A binder for this site has to handle grease and charge at the same time. The target, a squalene cyclase N-terminal domain-containing protein from a marine sediment metagenome, presents helices and loops in which aromatic and other nonpolar side chains lie among acids, arginines and histidines. Covering the nonpolar parts means coming close to polar groups, which are costly to strip of water unless they find a partner.

The target sequence: MKALLDLLTERQRQSGMWSADHDDGHTSQDWDRFIRCRLDEFYSDNPGGGTTPERRRRELMIHIAALALAALEADDRGGLAMRT

The starting binder, a 125-residue nanobody: QVQLQESGGGLVQAGGSLRLSCAASGRTSSIRGMGWFRQAPGKEREFVATISWNSGFTYYTDSVKGRFTISRDNAKNTVYLQMNSLKPDDTAVYYCAASTSWDFFFPGPEAYDYWGQGTQVTVSS

Predicted starting complex, target first:
Amino acid sequence: MKALLDLLTERQRQSGMWSADHDDGHTSQDWDRFIRCRLDEFYSDNPGGGTTPERRRRELMIHIAALALAALEADDRGGLAMRT
Amino acid sequence: QVQLQESGGGLVQAGGSLRLSCAASGRTSSIRGMGWFRQAPGKEREFVATISWNSGFTYYTDSVKGRFTISRDNAKNTVYLQMNSLKPDDTAVYYCAASTSWDFFFPGPEAYDYWGQGTQVTVSS
């Protein structure tokens, strides 16, 4: 399914910038803040030409889903993602 | 394309304060976030704090939460790191970094495209 492939591709890209050790140390509040940051940047951004509103929205959703997946992966490893 | 210049480092006693500045110049319109890293002798470069250029979102590593404050002055293309309640463990070279992508809130150095030369902070007991 295309949506799952796009999600996993983005998750893999993100994992190159943030180690599992760092992810495991993030609480639920940290992950909420990261997702909120991405939303805030979307609404404050002024994109140039070469994209459409639909494509920008899809990219946002993919990025947020990948952050949520990273939190779940950290929880599966026994990290702090579900703790306040 | 973007040049970063840190200032404000120095020697301070434990419990003291310092304020670091980082002025950005060049093609600064592409900057999405700026942050601070530090590197102590014999250690890897460590994320300290980041701030979103547009929204003002901030994120800190755990060891500095409540003691350090990152802020920005968009008119001057400058970010600041106010460091309070300094400890000997805060001794390091502090590097300013800038990101042109959404990835600026990730603590890895790979998320940052431009780097300053560093400023030494030494905290004596």

All effects on binding described here, like the structures, were computed rather than measured. Residues are numbered sequentially along each chain, without an antibody numbering scheme.

The starting model bound mainly through two loops. CDR3 laid aromatic side chains against the target's W18, F34, C37 and L67, while CDR2 met its R33, C37 and E41. Each mutant was built from the best design so far, called the reference, and compared with it.

## Mutant 1: T100S/F104Y/F106P

In CDR3, T100 had no steady contact, F104 lay against the target's C37 and E41, and F106 against its Q14, M17, W18 and L67. On this prediction, the three mutations would make binding much weaker. The mutant could not be placed reliably. Proline removes an aromatic ring and constrains the backbone, making it a plausible culprit, but it was not tested alone.

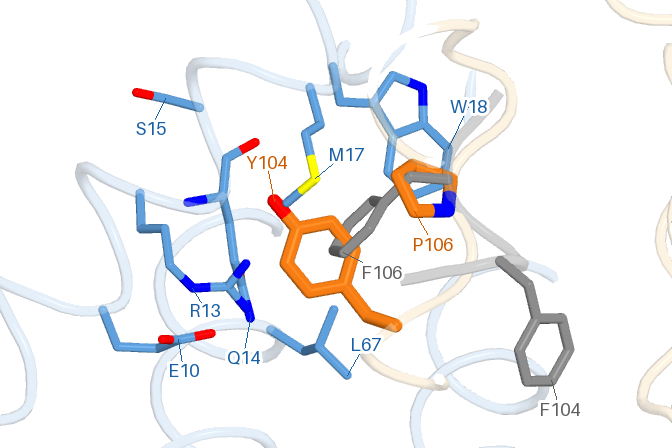
F104Y and F106P laid onto the reference pose near target M17, W18 and L67, with old side chains gray, new ones orange and target residues blue. Dashes in these pictures mark polar contacts in a single prediction; some don't hold up in repeat predictions, and the text doesn't count them.

## Mutant 2: N54R/W102K/F106K

N54 in CDR2 only grazed the target's E41 and S44. In CDR3, W102 rested on target R38, E41 and F42, and F106 on the patch around M17 and W18. The predicted outcome, against the starting design, was a gain, and this became the reference.

The pose shifted, and each new side chain found a target acid: R54 paired with E41, K102 with E10, and K106 with D23. K106 also lay along target W18 and F34, a reminder that lysine has a greasy stem. The salt bridges probably outweighed some lost CDR2 hydrogen bonds, though no single mutation can take the credit.

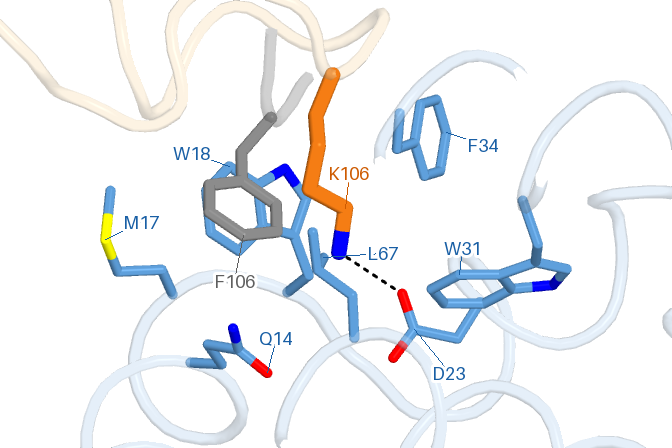
F106K with target W18, D23, F34 and their neighbors.

## Mutant 3: Y59F

In the shifted pose, Y59 of CDR2 leaned on the target's R33. The modeled complex suggested that removing its hydroxyl tightened binding, and F59 was carried forward. The ring now touched target F34 and C37 as well, and the binder's S52 and T58 regained hydrogen bonds to target E41 and R33. A less polar ring may have settled more easily against this helix.

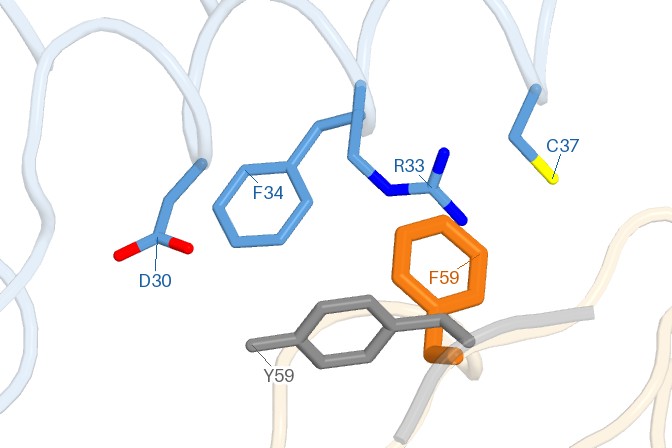
Y59F beside target R33, F34 and C37.

## Mutant 4: R54Y/G108W

R54 by now touched the target's E41 and formed a salt bridge with its D45, while G108 in CDR3 hardly reached target W18 and H22. On this prediction, the pair would make binding stronger, so both joined the reference.

Y54 settled on the target loop at N46 and P47, and W108 covered target W18, H22 and H26. Elsewhere, the binder's K102 gained a salt bridge to target E59. Aromatic rings pair well with proline, histidine and tryptophan, so either mutation could have helped.

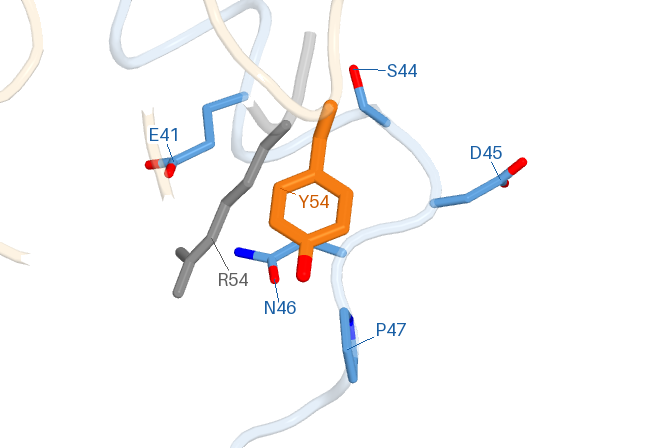
R54Y beside the target stretch from E41 to P47.

## Mutant 5: Y54L/K102W/A111V

Y54 lay on the target's N46 and P47, K102 bridged its E10 and E59, and A111 in CDR3 touched its W18. The predicted result, relative to the reference, was a large loss.

L54 moved to target E41 and D45, and V111 only brushed M17. W102 hydrogen-bonded to target E10 and H63 and reached R38 and L67, but a neutral ring cannot form salt bridges. Their loss may have mattered, as may placing leucine among acids.

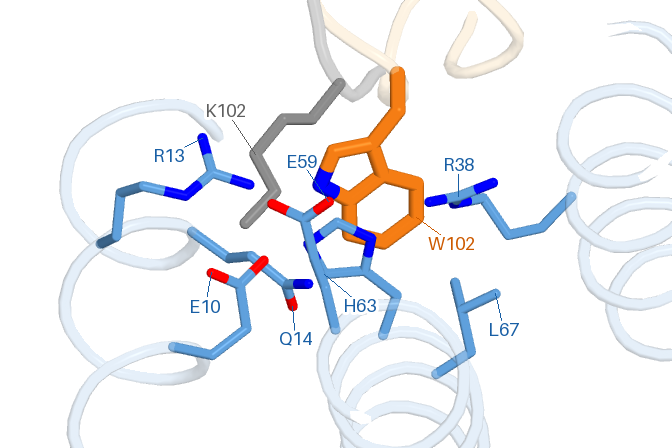
K102W among target E10, R38, E59, H63 and L67.

## Mutant 6: F59D

In the reference, F59 rested on the target's R33 alone. The model suggested that an aspartate here loosened binding. D59 did form a salt bridge with R33, but the binder's K102 lost its bridge to target E59. An exposed ion pair competes with water, and this one may have been worth less than a ring against the arginine.

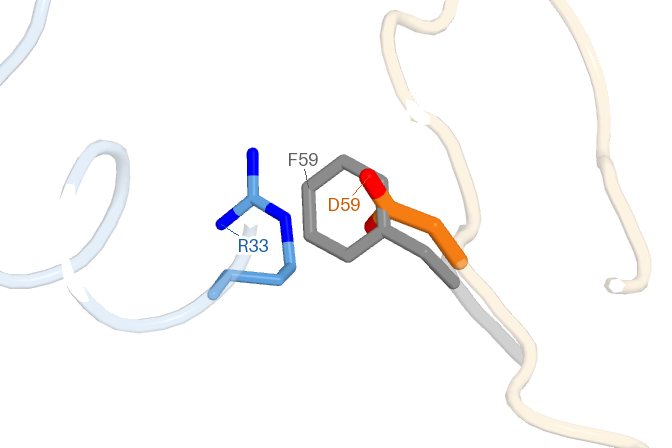
F59D next to target R33.

## Mutant 7: R32Y/D103N

R32 in CDR1 paired with the target's E41, close to the like charge of target R38. D103 in CDR3 paired with target R13 and hydrogen-bonded to W18. On this prediction, neutralizing both would make binding far weaker. No dependable complex emerged, perhaps because each mutation removed a salt bridge that helped orient the binder.

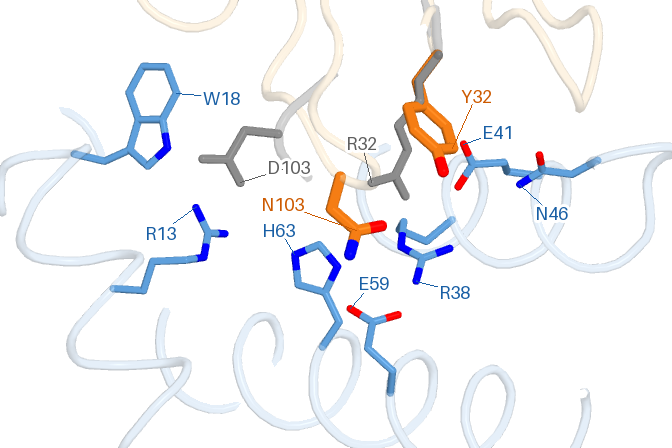
R32Y and D103N laid onto the reference pose, with target R13, W18, R38 and E41.

## Mutant 8: S52M

S52 in CDR2 made only glancing contact with the target's C37. Compared with the reference, the computed outcome was a large loss, with no trustworthy pose. The contacts do not explain this, although methionine may simply have been too long for the space.

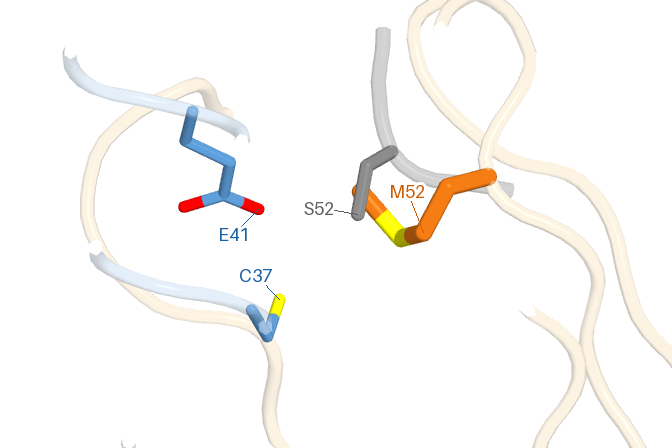
S52M near target C37 and E41.

## Mutant 9: S55R/P107Y

S55 in CDR2 sat against the target's D40, and P107 in CDR3 skimmed its R33 and F34. The prediction suggested that this pair greatly loosened binding, and the binder found no convincing position. Arginine beside an acid looks attractive, but both replacements were bulkier, and the proline may have held CDR3 in shape.

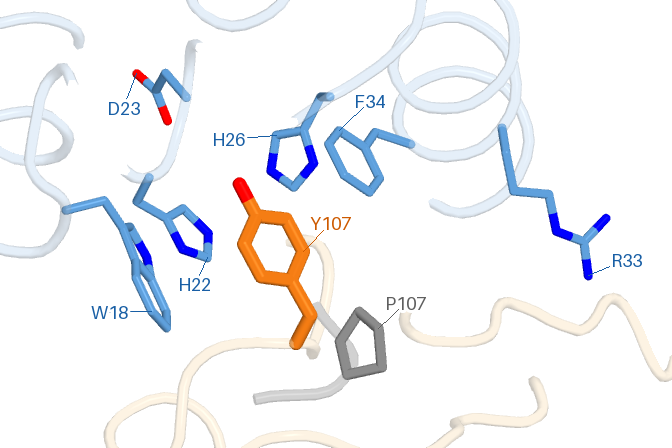
P107Y near target W18, H22, H26, R33 and F34.

## Mutant 10: F105M/A111W

F105 sat at the center of the CDR3 interface, among the target's F34, C37, R38, H63 and L67, while A111 touched its W18. On this prediction, binding would be much weaker.

The pose shifted. M105 was left with a backbone hydrogen bond to target E41, and W111 scarcely met W18. Flexible methionine may have filled the central hollow poorly, or tryptophan may have pushed the loop away.

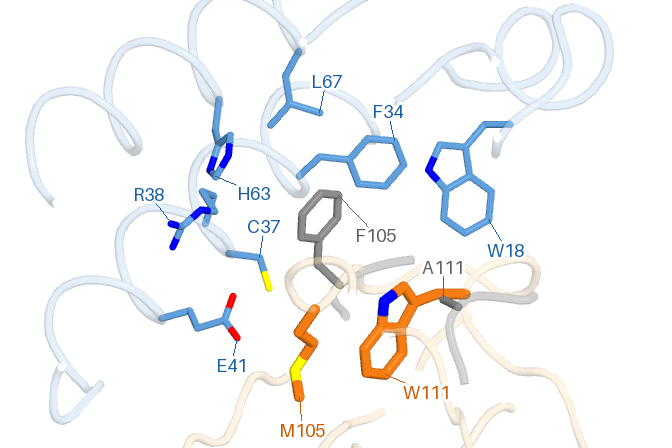
F105M and A111W with target W18, F34, C37, E41 and L67.

## Mutant 11: F57Q/F59Q/K102H

F57 in CDR2 covered the target's R33, R36 and C37, F59 shared R33, and K102 paired with target E10 and E59. Set against the reference, the predicted outcome was a heavy loss, without a reliable complex. The mutant gave up two rings and traded lysine for a shorter, mostly neutral histidine, any of which could have contributed.

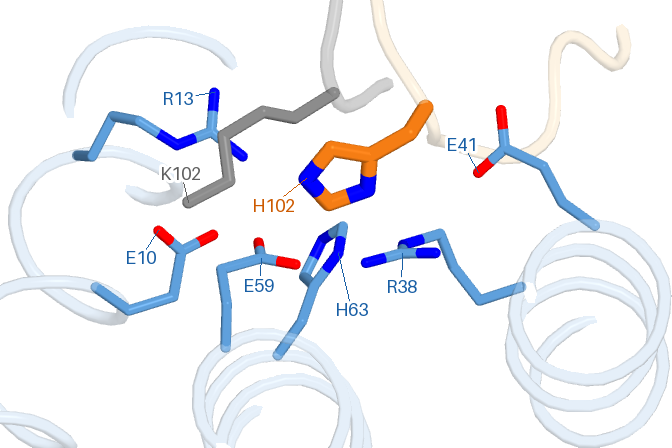
K102H laid onto the reference pose near target E10, R13, E59 and H63.

## Mutant 12: K102W

Besides bridging the target's E10 and E59, K102 lay against its H63 and R13, despite the arginine's like charge. The model suggested that restoring the original tryptophan sharply loosened binding, and it gave no credible pose. This mutation alone could therefore account for mutant 5. The starting design had accommodated tryptophan, but the altered interface apparently depended on a positive charge between those acids.

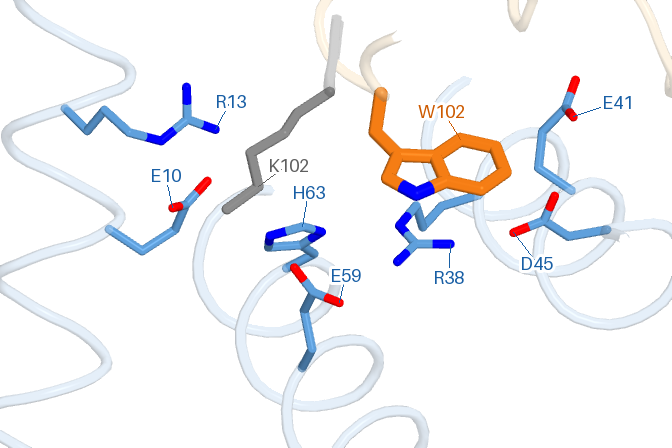
K102W with target E10, R13, E59 and H63.

## Mutant 13: Y54H/F105L/A111F

Y54 rested on the target's N46 and P47, F105 filled the central hollow, and A111 touched target W18. On this prediction, the combination would make binding far weaker.

H54 made only faint contacts. L105 kept target F34 and C37 and added R33, but no longer reached R38, H63 or L67. F111 did cover target M17 and W18, which probably could not make up for smaller side chains at the other positions.

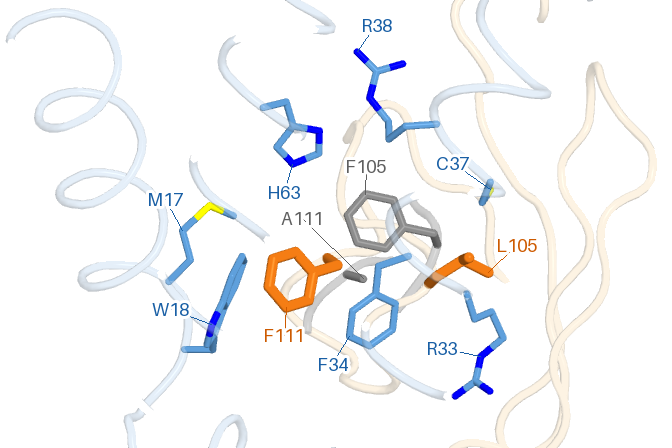
F105L and A111F with target M17, W18, R33, F34 and C37.

## Mutant 14: R32S/F59Y

R32 held its salt bridge to the target's E41, and F59 lay on target R33. The modeled outcome, relative to the reference, was a large loss. The binder took a different pose altogether, with S32 on target W18 and Y59 just reaching N46. A move that large suggested a lost anchor, plausibly the arginine.

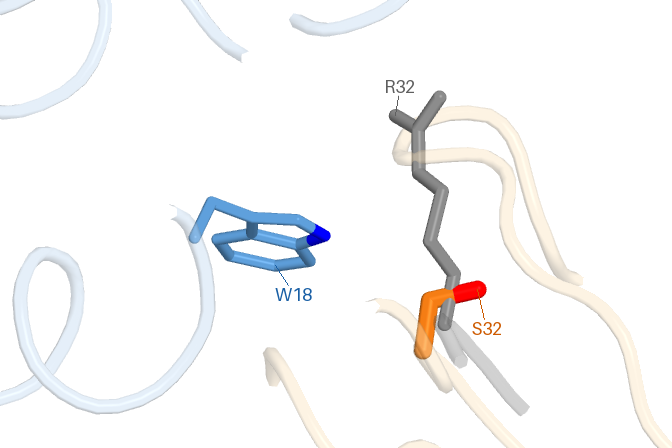
R32S near target W18, with the old binder laid onto the new pose.

## Mutant 15: R32K/S55T

These were conservative swaps at R32, the partner of target E41, and S55, which touched target D40. The modeled complex suggested that they loosened binding considerably.

K32 bridged both E41 and D45 on the target, and T55 still touched D40. However, the binder's Y54 lost target P47, its F104 lost R38, and its D103 lost the hydrogen bond to W18. The local contacts do not explain the drop, but keeping the charge was not enough for this pair.

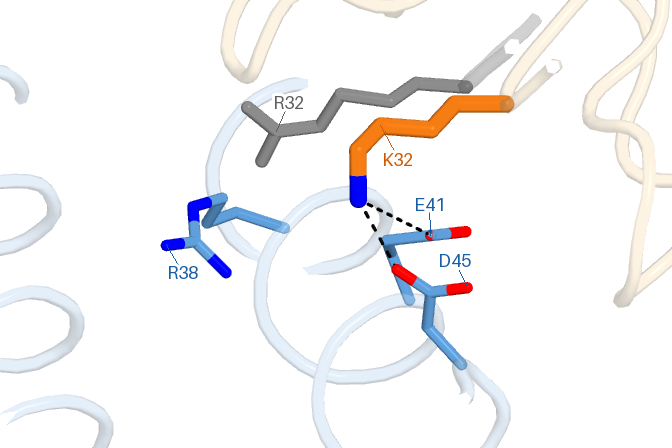
R32K with target R38, E41 and D45.

## Mutant 16: F59Y

This mutation returned the hydroxyl to the ring lying on target R33. On this prediction, binding would be about the same, and the reference kept F59. Y59 touched R33 just as phenylalanine had. The advantage seen in mutant 3 thus seemed to depend on context, and R32S became the likelier cause of the result in mutant 14.

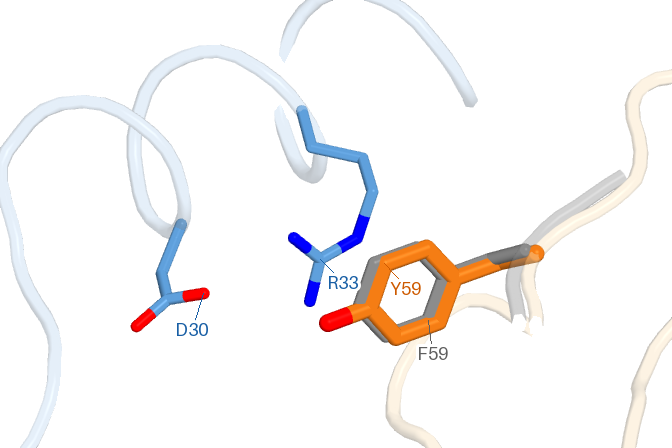
F59Y beside target D30 and R33.

## Mutant 17: F59D/W108Q

F59 lay on the target's R33, and W108 spanned its W18, H22 and H26. With the reference as the comparison, the predicted outcome was a large loss.

D59 again paired with R33. Q108 kept target W18 and hydrogen-bonded to H22, but no longer reached H26. The drop exceeded that for F59D alone, suggesting that the broad tryptophan ring was worth more than the new hydrogen bond.

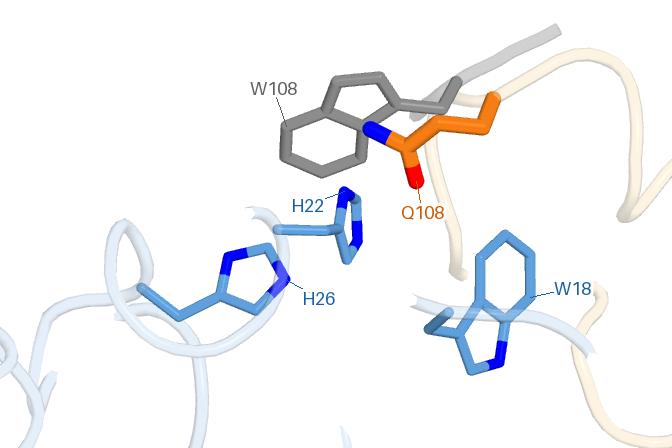
W108Q with target W18, H22 and H26.

## What this target wants

The best design was mutant 4, which differed from the start by N54Y/Y59F/W102K/F106K/G108W. It was predicted to bind far better than the starting nanobody, with a confidently modeled interface.

Its sequence: QVQLQESGGGLVQAGGSLRLSCAASGRTSSIRGMGWFRQAPGKEREFVATISWYSGFTFYTDSVKGRFTISRDNAKNTVYLQMNSLKPDDTAVYYCAASTSKDFFKPWPEAYDYWGQGTQVTVSS

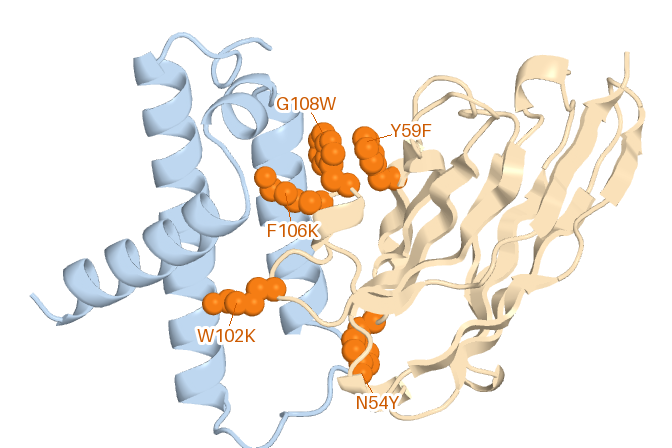
The final complex, with the target pale blue, the binder pale orange and side chains that differ from the start as orange spheres.

The predictions favored aromatic cover over the middle of the site and its edges. The binder's F105 filled the hollow bounded by target F34, C37 and L67, its W108 covered W18 and the nearby histidines, and its Y54 rested on P47. F57 and F59 lay along the helix bearing target R33, and either phenylalanine or tyrosine served at 59 in the final setting.

They also favored well-placed charges, most clearly the binder's K102 between target E10 and E59. Its K106 paired with target D23, R32 with E41, and D103 with R13, although those positions were only changed alongside others.

The models argued against tryptophan at 102 in this interface, methionine at 52, and aspartate in place of the ring at 59. Combinations that replaced F105 or R32, or enlarged S55, P107 or A111, also fared poorly. An extra salt bridge or hydrogen bond was no guarantee of stronger predicted binding, especially when it cost an aromatic contact.